# Side-chain choices for a nanobody against a zinc-finger protein

The site on this transcription factor zinc-finger domain-containing protein posed a problem of mixed chemistry. Its helical face placed nonpolar side chains among polar and charged ones, with acidic loops alongside. A binder had to cover the greasy surface without stranding the neighbouring polar groups away from water. All structures and binding effects described here were computed, and none was measured.

Target sequence: MAELVEDYFADGWRERPLACPCGWEGDSRGMAMELHDAVTDYACPTCGNLLLIVSHPDLAQVRQAAAAGNAEAAGQLAIIEEALARFPPAD

Starting nanobody: QVQLVESGGGLVQTGDSLRLSCAASGRTSSVNALGWFRQAPGKERELVAAIFWKDGRTYYADFAKGRFTISRDNAKNMLYLRMSSLKPEDTAVYYCAALVLSYNDGTIRLIEYWGQGTQVTVSS

Co-folded model of the target and the binder:
């Protein structure tokens, strides 16, 4: 029942070892992934138990990570800024 | 609700060409951009190239300009990355990604759909 909650740019969550009560051990790269509007859920690939929740970043978080030198965030920001310039939100 | 499956990776030699493919399915009409990221050992994922869904314009990282070409086949729902003049530093796992901007209470969130990745290894 005690799942971990991480922000998308939090350091090291992809490699962090996780263990399921069913006996499965691994990290998020081997888990069953399900995307929702606010988060992505990572579940045990054996039994489906929810072990990790990762929050989607908002634009401020993307900007902060890019400014701190995160290469993924820098690329994401370039795409976001281009998309907003071409297809601005209605109103 | 977008599923992405990459293929086409492998072991090649310096100077070779390789084409990666990504099959996209699901609700692609909500996607703002499709793209390729890569992650070399010990490094963060980095953007390689992107193509904007609505107008088909492309964006390339500096290291990719002149060597890599992103394209898509609308009839087949496929995204491609043609890589030429490959170098050992291009060795990485290449991920197909779909980027969606979501609005929630005045906040813009980035939702990314990722494939499982395909390994490209370039030997010297």
């Amino acid at each position: 029942m005690a799942e971990l909650v991480e922000d998308y740019f939090a350091d090291g969550w992809r490699e962090r070892p996780l263990a399921c009560p069913c006996g499965w051990e691994g990290d998020s790269r081997g888990m069953a992934m399900e995307l929702h509007d606010a988060v992505t859920d990572y579940a045990c690939p054996t039994c489906g138990n929810l072990l990790l929740i990762v929050s989607h970043p908002d634009l401020a978080q993307v900007r902060q990570a890019a400014a701190a030198g995160n290469a993924e965030a820098a690329g994401q920001l370039a795409i976001i800024e281009e998309a907003l310039a071409r297809f601005p939100p209605a109103d | 609700q977008v599923q992405l499956v990459e293929s086409g990776g492998g072991l090649v030699q310096t100077g070779d060409s390789l084409r990666l493919s990504c099959a996209a399915s699901g609700r692609t009409s909500s996607v703002n951009a499709l793209g390729w990221f890569r992650q070399a050992p010990g490094k963060e994922r980095e953007l390689v190239a992107a193509i904007f869904w609505k107008d088909g314009r492309t964006y390339y990282a500096d290291f990719a300009k002149g060597r890599f070409t992103i394209s898509r086949d609308n009839a087949k729902n496929m995204l491609y990355l043609r890589m030429s003049s490959l170098k050992p530093e291009d060795t990485a796992v290449y991920y197909c990604a779909a980027l969606v901007l979501s609005y929630n209470d005045g906040t813009i969130r980035l939702i990314e759909y990722w494939g499982q990745g395909t390994q490209v290894t370039v030997s010297s």

Residues are numbered sequentially along each chain, without an antibody numbering scheme. In the starting model, the nanobody's CDR2 and part of its framework lay against the target helix carrying I79, while CDR3 ran along the target's H56 to L59 segment. Each candidate was made from the running best and compared with it, and all replacements were in the binder.

## 1. R57S + T107I

With R57S + T107I, the modelled interface improved. In CDR2, R57 had lain against the target's R86, bringing like charges together, whereas serine formed a hydrogen bond with it. In CDR3, T107 had only grazed the target's D58, and isoleucine settled against it. The binder's F52 also reached target F87. Relief of repulsion and closer packing were both plausible causes, and the pair was carried forward.

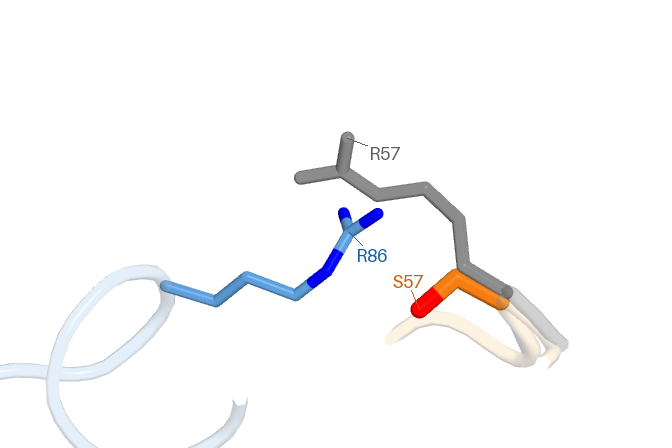
R57S beside target R86, with the old side chain in gray, the new one in orange and target residues in blue. Only one of the repeated predictions is pictured each time, with dashes for its possible hydrogen bonds; only those that persist from model to model count as bonds in the text.

## 2. D55E + Y113R

Predicted binding was much weaker with D55E + Y113R. The longer acid in CDR2 preserved the salt bridge to target R86 and the contact with target F87. In CDR3, arginine stayed against target L35, as tyrosine had, and also reached target M33. Elsewhere, the binder's I108 lost target L59, and its E44 approached the similarly charged target D11. These shifts, or exchanging an aromatic ring for a charge beside nonpolar residues, may have been costly. Neither replacement was kept.

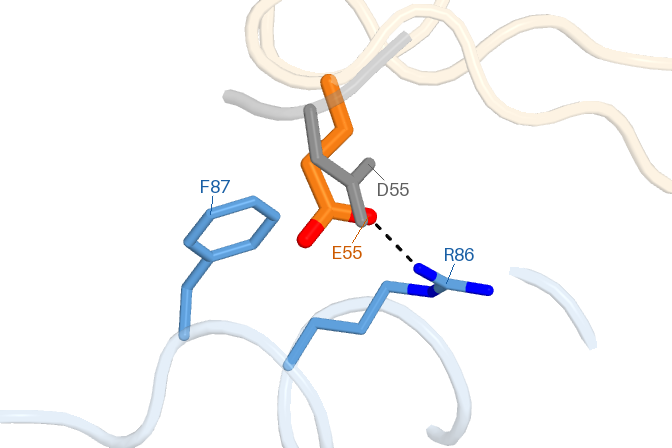
D55E with target R86 and F87.

## 3. S57D + I107F

S57D + I107F came out far behind in the prediction. Aspartate turned the hydrogen bond with target R86 into a salt bridge, but phenylalanine lost the contact with target D58 and found no stable substitute. The binder's I108 also left target L59, and its F52 shifted from target F87 to R86. A complementary charge was therefore not enough to carry this pair, which was dropped.

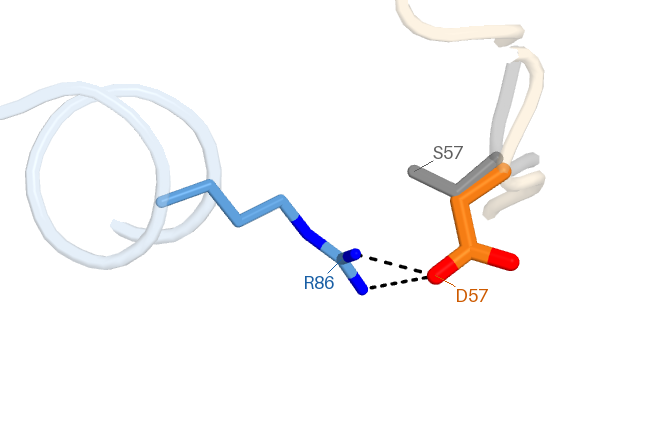
S57D with target R86.

## 4. E112T

E112T was predicted to strengthen binding. This CDR3 glutamate had hydrogen-bonded to target Y8 and Q76, but sat near the negative charge of target E72. Threonine kept only the bond to Q76, while the binder's F37 and L99 gained contacts with target G75 and Q76, respectively. Removing the repulsion with a smaller, neutral side chain apparently outweighed the lost hydrogen bond. The candidate became the running best.

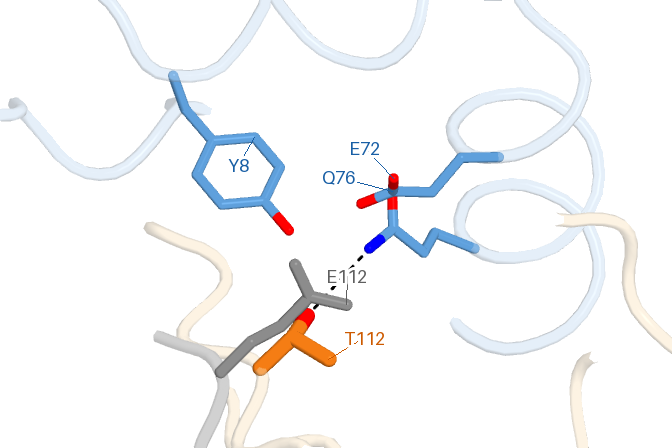
E112T among target Y8, E72 and Q76.

## 5. N104K + I108L

Predicted binding was essentially unchanged by N104K + I108L, both in CDR3. Asparagine had made no lasting target contact, and lysine formed a salt bridge with target D37. Leucine retained the backbone hydrogen bond to target L59 but lost isoleucine's packing there, and the binder's Y103 left target P89. Gains and losses may have cancelled, or the salt bridge may have been worth little in competition with water. The pair was not adopted.

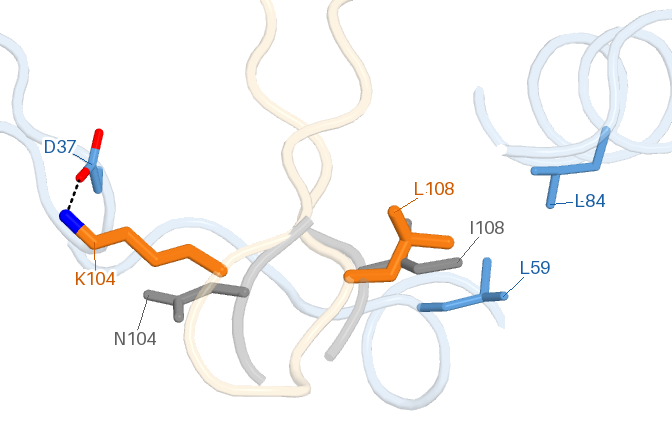
I108L and N104K with target D37, L59 and L84.

## 6. K54R

K54R left predicted binding about the same. Both of these long, basic CDR2 side chains rested against target F87, although the binder's F52 lost its own contact with that ring. The position appeared to accept either residue, and the running best kept lysine.

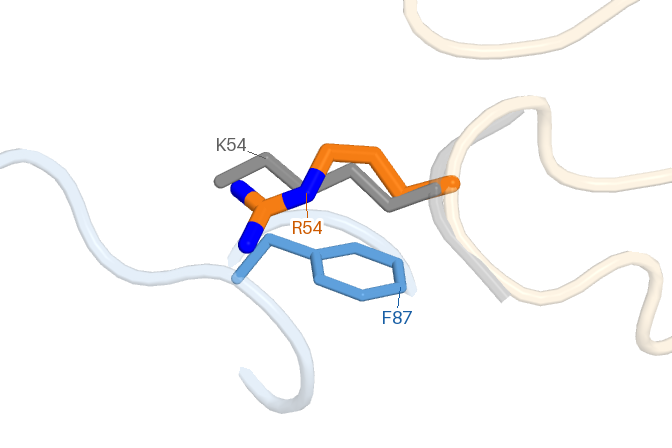
K54R beside target F87.

## 7. W53T + K54R + L101F + I108L

The modelled interface improved with W53T + K54R + L101F + I108L. In CDR3, L101 had touched target I80 and L84, while phenylalanine covered I80 and A83. L108 exchanged side-chain contact with target L59 for I80, keeping its backbone bond to L59. In CDR2, R54 still lay on target F87, and neither residue at position 53 consistently touched the target.

Nearby, the binder's F52 and the backbone of its T58 engaged target R86, and its Y59 reached target E82, although its D55 lost the salt bridge to R86. A better fit along the helix was a reasonable explanation. K54R alone had been neutral, but the gain could not be assigned to any single replacement. All four were carried forward.

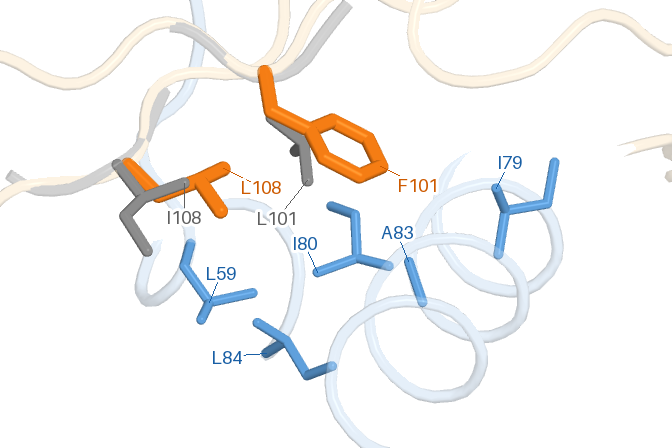
I108L and L101F with target L59, I79, I80, A83 and L84.

## 8. A50I

A50I was predicted to weaken binding. Alanine at this CDR2 position already touched target I79, and isoleucine reached nothing new. The binder's L108 lost target I80, and its R45 moved near the like charge of target R14. The branched side chain probably crowded a spot that a methyl group filled adequately, so alanine stayed.

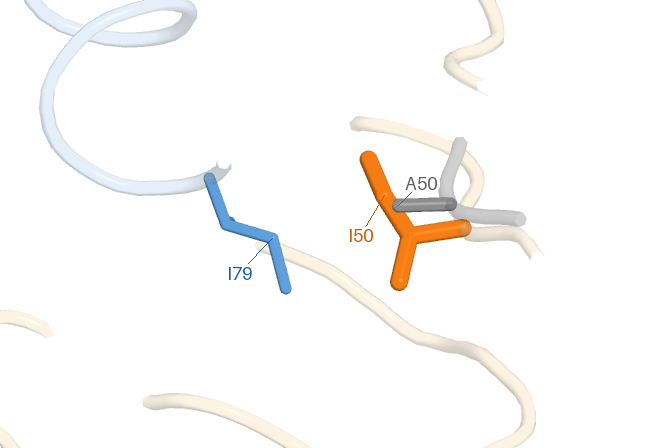
A50I against target I79.

## 9. L110M

Predicted binding was reduced by L110M. This CDR3 leucine had fitted among target V62, Q76 and I80 while its backbone hydrogen-bonded to target P57. Methionine kept all of these except V62. Although the binder's R109 gained contacts with target H56 and P57, leucine's compact, branched shape seemed to suit the space better than a flexible chain, and it was retained.

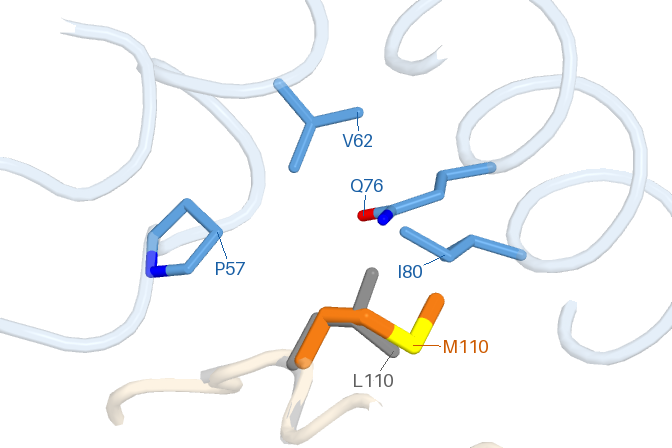
L110M among target P57, V62, Q76 and I80.

## 10. L108I + L110E

With L108I + L110E, the modelled interface deteriorated sharply. Isoleucine touched target L59 and L84 in place of I80, and both positions kept their backbone bonds. Glutamate lost target V62 and sat against Q76 and I80 with no salt bridge, while the binder's T112 lost its hydrogen bond to Q76. Placing a charge in this largely nonpolar space was the likeliest cause, though it was not tested alone. A new salt bridge from binder R45 to target E72 did not compensate, and the candidate was discarded.

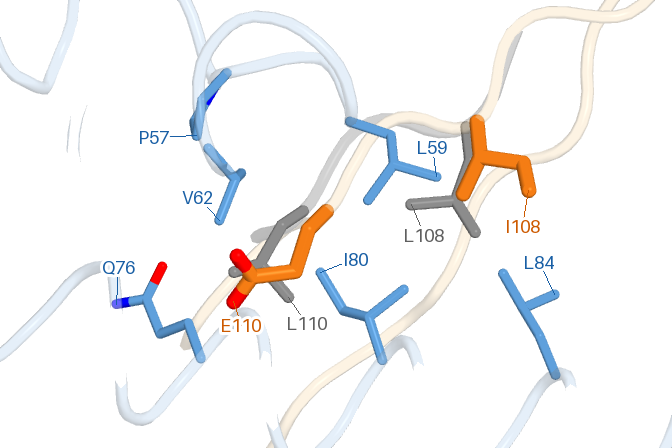
L110E and L108I with target P57, L59, V62, Q76, I80 and L84.

## 11. T112E

T112E came out behind in the prediction. Restoring glutamate recovered the hydrogen bond to target Y8, along with the unfavorable approach to target E72. The binder's framework residues F37 and W114 lost contact with target G75 and E72, respectively. This reversal supported the inference from candidate 4 that the charge cost more than the added bond returned. Threonine remained.

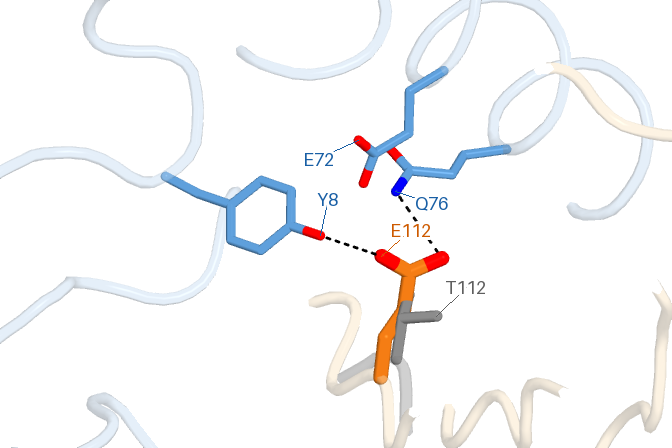
T112E among target Y8, E72 and Q76.

## 12. S57R + L99I + F101W + T112R

S57R + L99I + F101W + T112R was predicted to weaken binding greatly. R57 again put a positive charge beside target R86, and the binder's F52 and T58 lost their contacts with that residue, although its D55 regained the salt bridge. I99 touched target I79 as leucine had, and W101 added I79 to the helix surface covered by phenylalanine. R112 spread over target Y8, P57 and Q76 but gave up the hydrogen bond to Q76. Repulsion and crowding could both have contributed, and none of the replacements was kept.

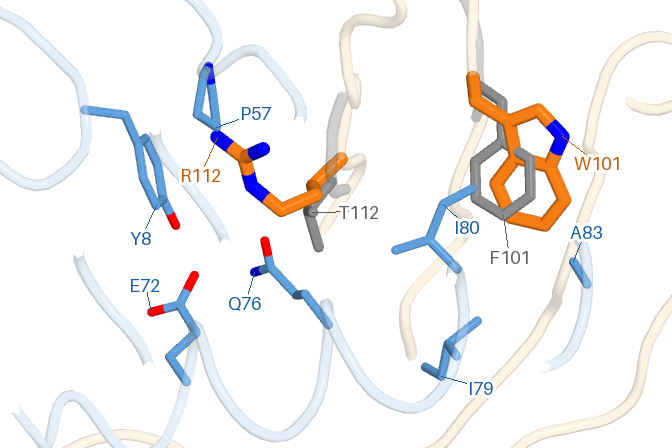
T112R and F101W with target Y8, P57, E72, Q76, I79, I80 and A83.

## 13. F52R + I111V

Predicted binding was far weaker with F52R + I111V. The CDR2 phenylalanine had spanned target I79, E82, A83, R86 and F87, of which arginine retained only F87. The binder's S57 and T58 also lost their hydrogen bonds to target R86. In CDR3, the shorter valine kept target H56 but lost D37. Losing the ring's broad coverage of the helix probably mattered most, though the pairing left that unproven. The running best stood.

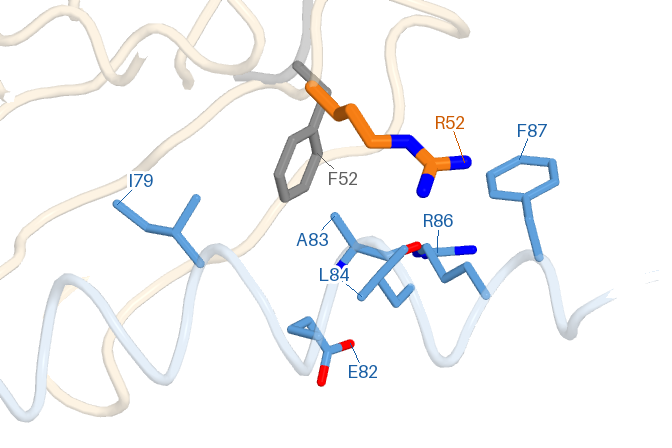
F52R with target I79, E82, A83, L84, R86 and F87.

## 14. R109W + L110M

The modelled interface deteriorated markedly with R109W + L110M. Tryptophan extended arginine's contact with target D58 to H56 and P57, but removed a positive charge from an acidic neighbourhood. Methionine this time kept target V62 and lost Q76, and the binder's L108 shifted from target I80 to L84. Because L110M alone had done less harm, tryptophan probably added to the penalty despite its wider reach. Both were rejected.

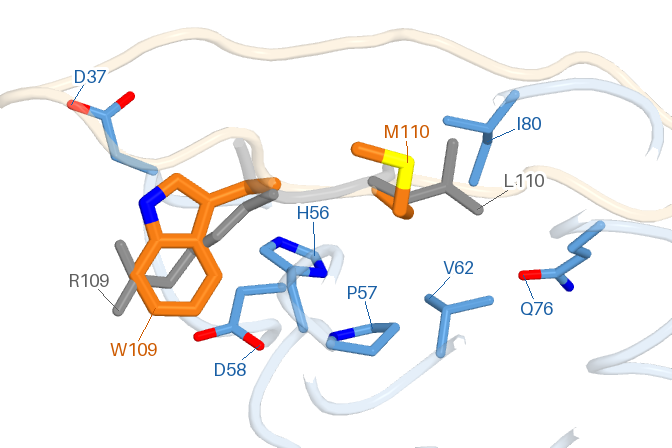
L110M and R109W with target D37, H56, P57, D58, V62, Q76 and I80.

## 15. F52Y + R54K + S57F + L99F

F52Y + R54K + S57F + L99F reduced predicted binding. Tyrosine gained a hydrogen bond to the backbone of target I79 but lost contact with R86 and F87. F57 lay against target E82 and R86 without serine's hydrogen bond, and the binder's T58 lost its bond to R86 as well. K54 and F99 kept their predecessors' partners, target F87 and I79. The added bulk may have disturbed CDR2's fit, and the candidate was set aside.

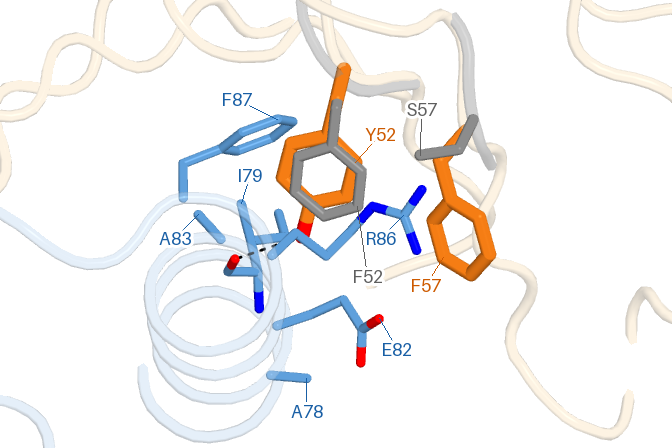
F52Y and S57F with target A78, I79, E82, A83, R86 and F87.

## 16. Y59W

Y59W made no appreciable difference to predicted binding. Tryptophan covered target A78 and E82 just as the CDR2 tyrosine had, suggesting room for a larger ring but no reward for it. Tyrosine was kept.

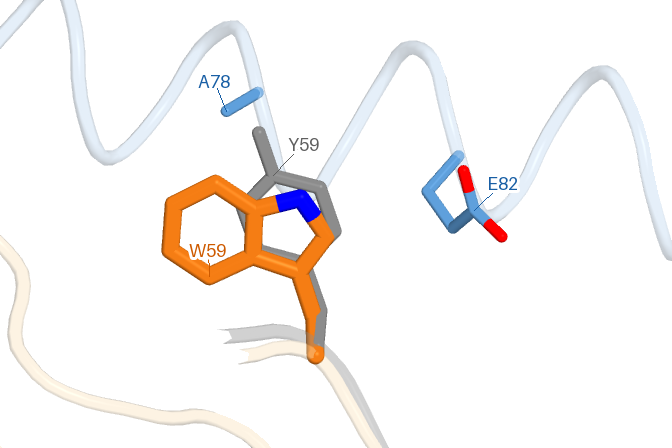
Y59W against target A78 and E82.

## The resulting design

The best design overall was candidate 7, carrying W53T + K54R + R57S + L101F + T107I + I108L + E112T. Its predicted binding was much stronger than that of the starting nanobody, and its interface was modelled with confidence.

Final nanobody: QVQLVESGGGLVQTGDSLRLSCAASGRTSSVNALGWFRQAPGKERELVAAIFTRDGSTYYADFAKGRFTISRDNAKNMLYLRMSSLKPEDTAVYYCAALVFSYNDGILRLITYWGQGTQVTVSS

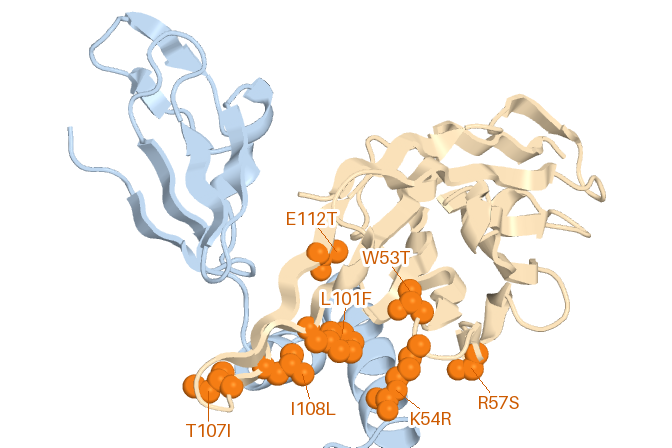
The final complex, with the target in pale blue, the binder in pale orange and side chains differing from the start as orange spheres.

## What this target asked of a binder

The predictions favored closely fitted nonpolar coverage of the target helix around I79, I80 and A83. Binder F37, L47, A50, F52 and L99 surrounded I79, while F101, L108 and L110 covered I80. The clearest preferences were for small alanine at 50 and branched leucine at 110. Evidence for phenylalanine at 52 and 101 came only from combined replacements. The CDR3 backbone at 108 and 110 paired with target L59 and P57 throughout.

At the polar margins, the predictions favored small, neutral hydrogen-bonding residues: threonine at binder 112 for target Q76 and, less directly established, serine at binder 57 for target R86. Lysine or arginine served at binder 54, and tyrosine or tryptophan at 59.

The models argued against an acid beside target E72, a base beside target R86, extra bulk at binder 50 and, from combined replacements, a charge at binder 52 or 110. No candidate that added a salt bridge came out ahead in the prediction, so preserving the fit along the helix looked more valuable than adding charge pairs.